Target, bacterial zeta toxin: MPKLYIISGCNGAGKTTASYTILPEMLDCREFVNADEIARGISPFKPESVSIQAGKIMIERISNLMANGTDFAIETTLATKIYAKIIRYAQERGYKVTLLFFWLSMPNLAVERVKMRVASGGHNIEEKTIRRRYDIGIKNLFSLYIPLCEYWMIINNSTIPQELIAEGGKSMEPKIYNKTTYNKLINYERTGD

Starting minibinder, 89 residues: SDYDNDDDYHDIVLLAVVTILNDHGFDFDSDSEPYDGEVSEEKRERVLSAVKQFLEHREKKLDGNPKAKKKFKKRAKKLYNKVEKYLSN

The site was mostly helical, with a hydrophobic middle (target I52, M58, I59, I82, Y83, I86) bordered by charges such as D36, E48, R93, R132 and R133. The binder laid its first helix across the middle, with the following loop and second helix adding contacts at the edges. All structures and binding outcomes here were computed, not measured. Each candidate was compared with the reference, meaning the best design up to that point.

The first candidate was L14Y-free of any earlier change and carried L14→Y + N22→W, both in helix 1. Binder L14 had rested against target I82 and K85, while N22 only grazed target T80 and R133. Predicted affinity decreased sharply, and no reliable binding pose emerged. Crowding by the larger rings was plausible, but neither change could be blamed alone.

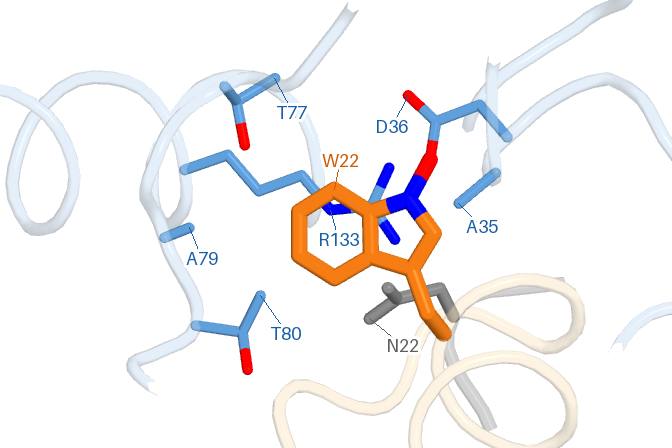
N22→W near target D36, T80 and R133, with the old side chain gray, the new one orange and target residues blue. Here and below, any dashes link polar atoms that lie close in one sampled model; some don't hold up in repeat predictions, and the text doesn't count them.

N22→Y altered only that lightly contacting asparagine. It ranked lower, and the complex could not be modelled with confidence. This suggested that an aromatic ring fits poorly beside target T80 and R133.

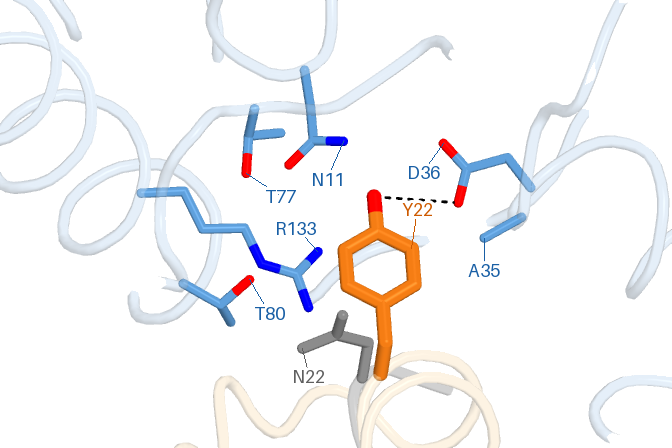
N22→Y among target A35, D36, T80 and R133.

In helix 2, H57→R replaced a histidine lying against target K56. The change was predicted to be strongly deleterious. There was no dependable pose to inspect, though repulsion between arginine and that lysine was a reasonable guess.

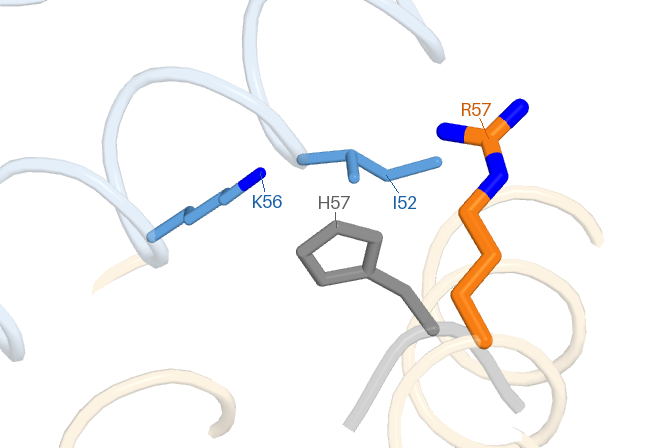
H57→R beside target I52 and K56.

K61→N, further along helix 2, exchanged a lysine with no persistent target contact. It was predicted to be neutral and was not kept. The asparagine also found no partner, which probably explained the indifference despite small contact shifts elsewhere.

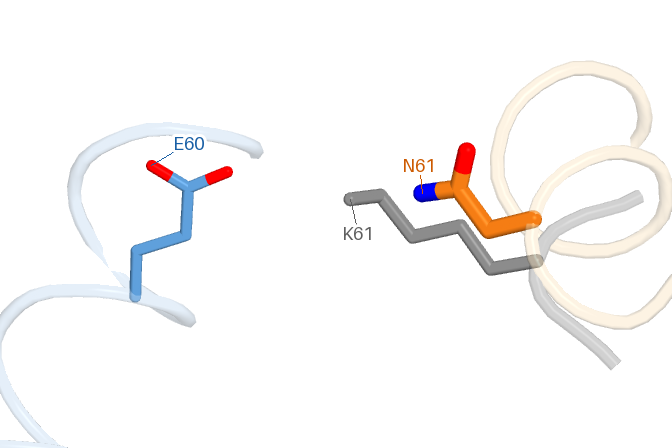
K61→N with target E60.

D27→Y took out a loop aspartate that touched target A79 and formed salt bridges with target R132 and R133. The candidate ranked far lower and had no convincing pose. A neutral ring presumably could not replace a carboxylate facing two arginines.

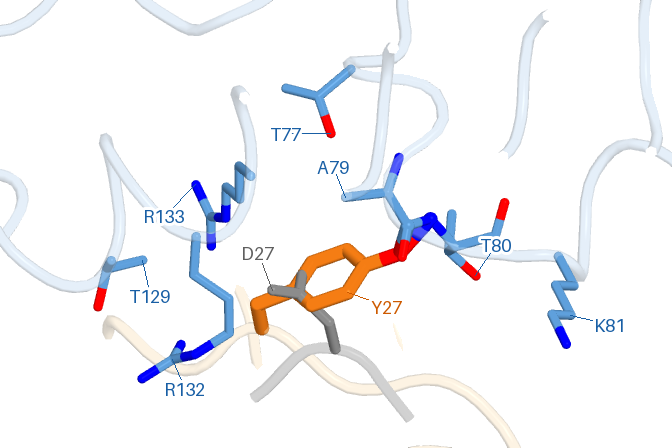
D27→Y near target A79, R132 and R133.

D27→V + D29→Y changed the same aspartate along with binder D29, which had sat against target T80 and K81 and hydrogen-bonded to the backbone of K81 and I82. Predicted affinity fell steeply, leaving the binder's placement uncertain. Losing the D27 charge may have been enough, so the contribution of D29 stayed unresolved.

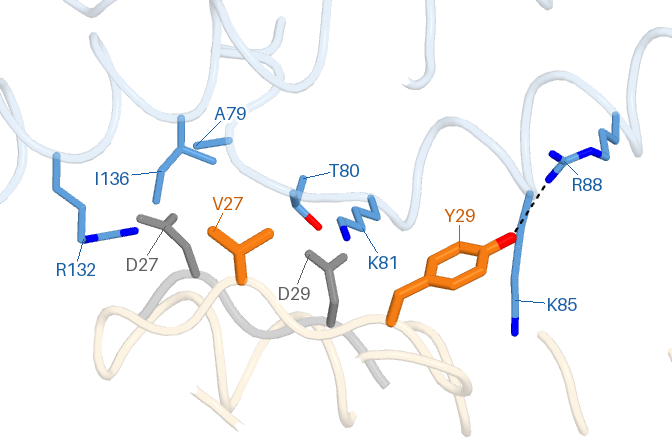
D27→V + D29→Y around target T80, K81 and R132.

Near the binder's N-terminus, D2→I replaced a loop residue that had no lasting contact with the target. Predicted affinity increased, and this became the reference. I2 reached target S63 and Y89, while binder A16 gained contact with target G55 and binder F54 with target I59. Either the added packing or the removal of an acid from a very acidic stretch could have helped.

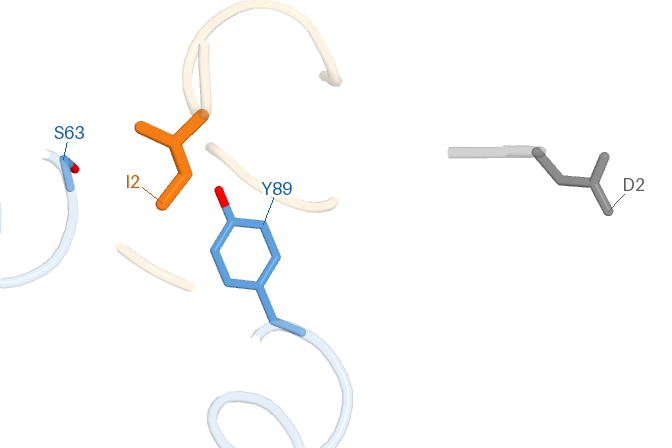
D2→I by target S63 and Y89, with the old binder superimposed on the new pose.

N22→R revisited the helix 1 asparagine, whose backbone now hydrogen-bonded to target R133. It ranked far below the reference, without a trustworthy pose. Charge repulsion from R133 might have contributed, but greater size was the feature shared by all three replacements at this position.

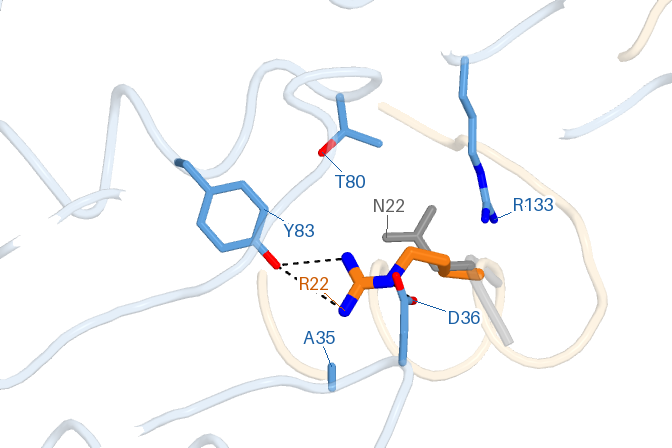
N22→R near target D36, T80 and R133.

D23→L changed a helix 1 aspartate that hydrogen-bonded to target S51 and lay close to target D36. A large increase in predicted affinity made it the reference, with I2 retained. The leucine nestled against target D36, A39 and S51, and binder I20 picked up target I52. Trading like-charge repulsion for nonpolar packing apparently outweighed the losses, which included the salt bridge from binder R46 to target E48.

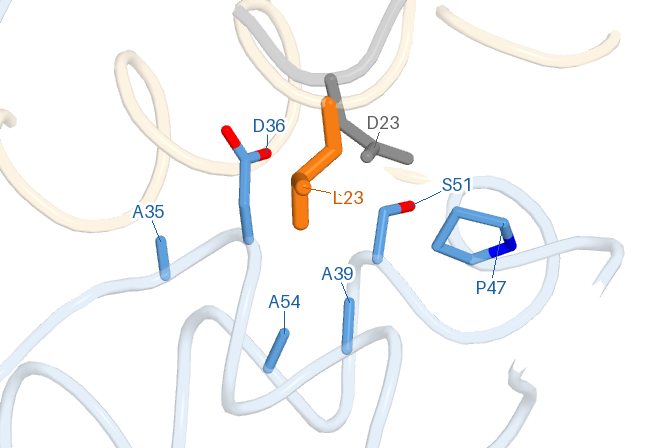
D23→L among target D36, A39 and S51.

I2→V shortened the isoleucine, which in this reference touched target S63, M66 and Y89 and made a backbone hydrogen bond to Y89. The ranking hardly moved, and I2 stayed. Valine held no steady contact, suggesting that the earlier gain owed more to losing aspartate than to specific packing.

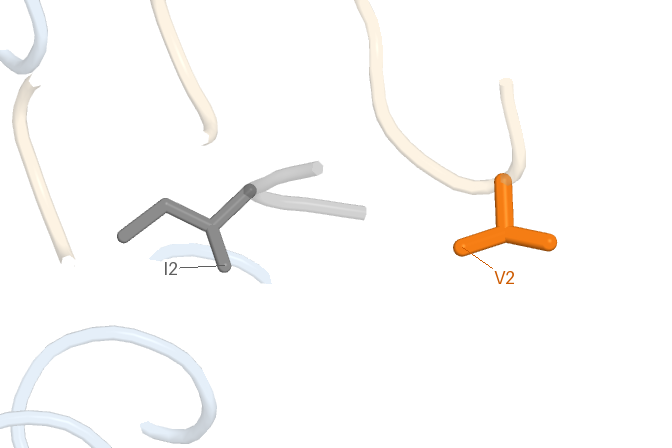
I2→V with the old binder overlaid on the new pose and no target residue near enough to draw.

I2→L swapped the same residue for its isomer. Predicted affinity was essentially unchanged, so the reference stood. Leucine merely brushed target S63. Elsewhere, binder D27 lost its salt bridge to target R132, while binder D36 formed one with target K128. Side-chain shape seemed to matter little at position 2.

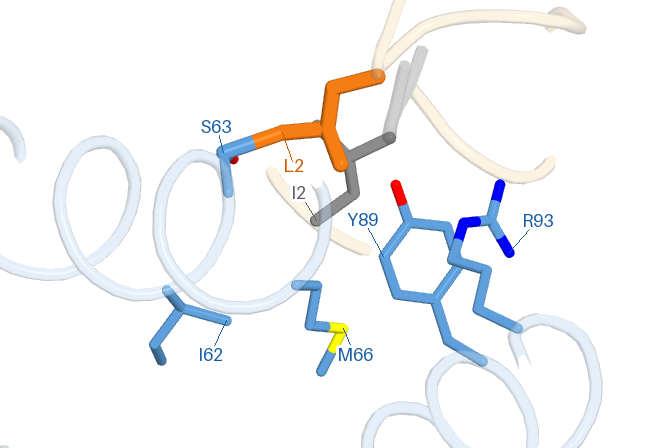
I2→L near target S63, M66 and Y89.

H24→K replaced a helix 1 histidine that leaned on target E48 and hydrogen-bonded to both its backbone and target S51. This candidate ranked much lower. Lysine kept only the backbone bond, so the ring's combination of packing and hydrogen bonding was probably what a flexible chain failed to supply.

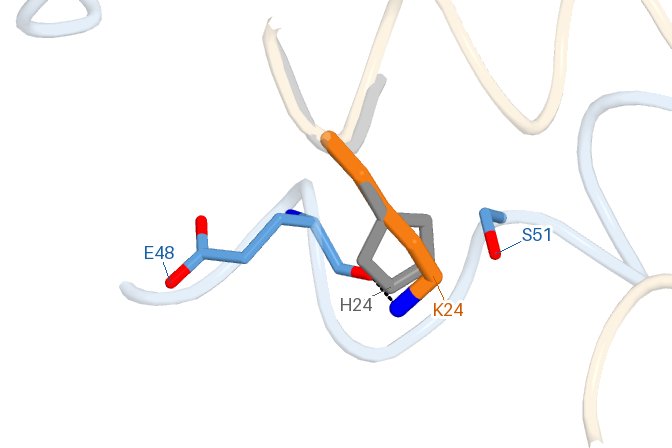
H24→K beside target E48 and S51.

I12→F + F54→L involved both helices. Binder I12 had contacted target I59, and binder F54 had contacted target K56 and I59. The pair was predicted to be beneficial and was carried forward. F12 spread across target I59, I62, S63, I86 and Y89, whereas L54 only skimmed target I52, G55 and K56. Binder T19 also gained target A54 and G55. Fuller coverage of the hydrophobic patch by F12 was an attractive explanation, but neither change was tested separately.

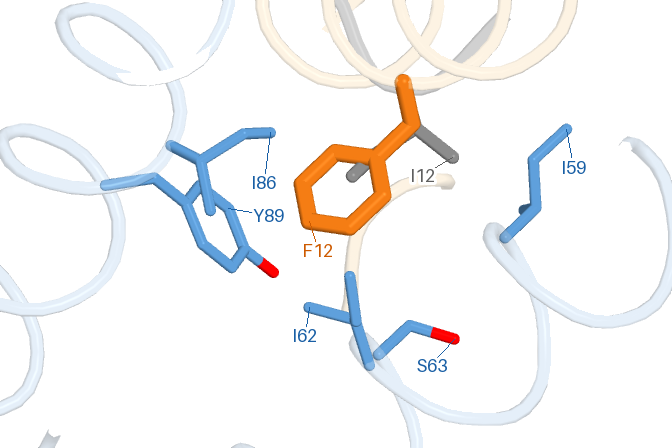
I12→F among target I59, I62, I86 and Y89.

F12→M + A50→L exchanged that broadly contacting ring and a helix 2 alanine touching target I52. Predicted affinity decreased. M12 retained only target I59 and I62, while L50 still met just I52. Reduced coverage at position 12 was a likely cause, although the extra bulk at 50 could also have cost something.

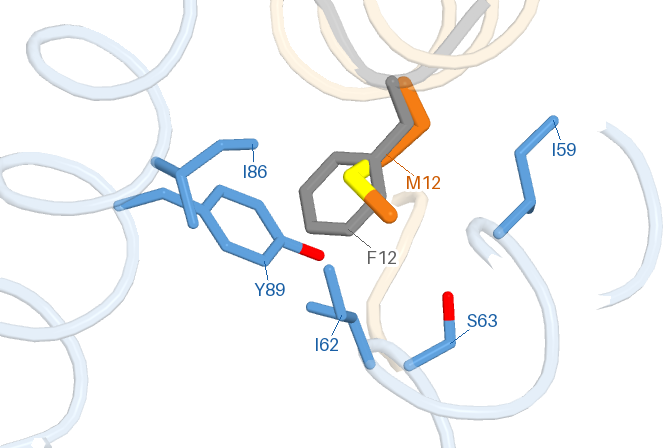
F12→M with target I59, I62, I86 and Y89.

L15→I + L23→F altered two helix 1 leucines, the first seated on target I82, Y83 and I86 and the second on target D36, A39 and S51. Together they were predicted to be highly deleterious. I15 lost target Y83, F23 traded target D36 for V50, and binder F12 and T19 shed contacts too. Either the β-branched side chain or the larger ring may have disturbed how the helix sat.

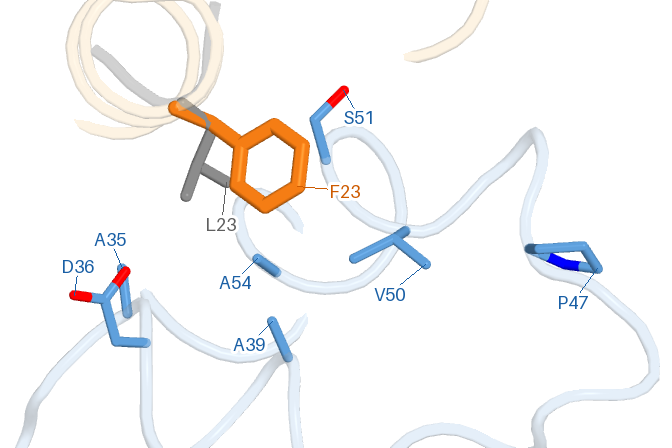
L23→F near target D36, A39, V50 and S51.

I20→R replaced a helix 1 isoleucine lying against target S51 and I52. Predicted affinity dropped heavily, and no pose could be assigned reliably. A long, charged side chain was probably hard to accommodate in this closely packed spot.

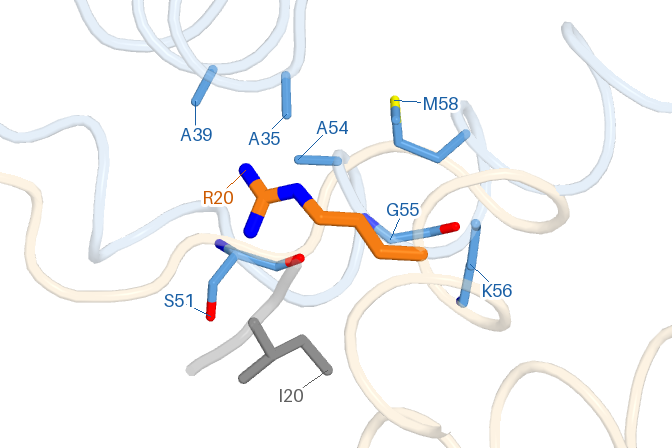
I20→R placed on the earlier design's pose, near target S51, A54 and G55.

The best design overall carried D2→I + I12→F + D23→L + F54→L and ranked far higher than the start: SIYDNDDDYHDFVLLAVVTILNLHGFDFDSDSEPYDGEVSEEKRERVLSAVKQLLEHREKKLDGNPKAKKKFKKRAKKLYNKVEKYLSN

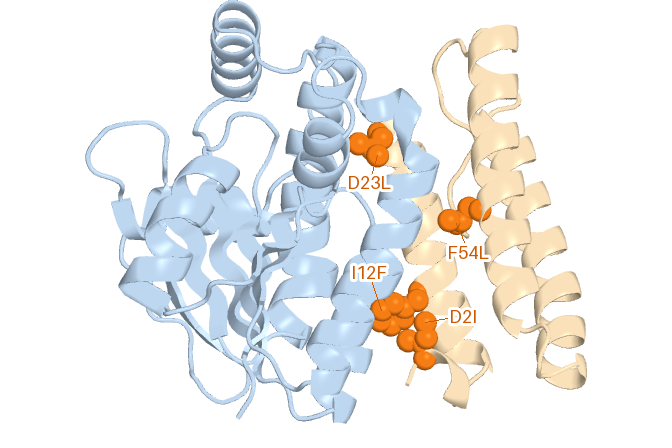
The final complex, with the target pale blue, the binder pale orange and side chains differing from the start as orange spheres.

The predictions favored a nonpolar face on binder helix 1, built from F12, L14, L15, A16, V18, I20 and L23. The clearest preference was for leucine over aspartate at 23, next to target D36. Phenylalanine at 12 and leucine at 15 and 54 were supported only by paired changes, while position 2 accepted isoleucine, valine or leucine about equally.

Around that face, the favored designs kept binder H24 for target E48 and S51, an acidic D27 for target R132 and R133, D29 at the backbone of target K81, and a compact N22. The changes to avoid were bulky residues at binder position 22, loss of the acid at 27, and long, positively charged side chains at 20, 24 or 57.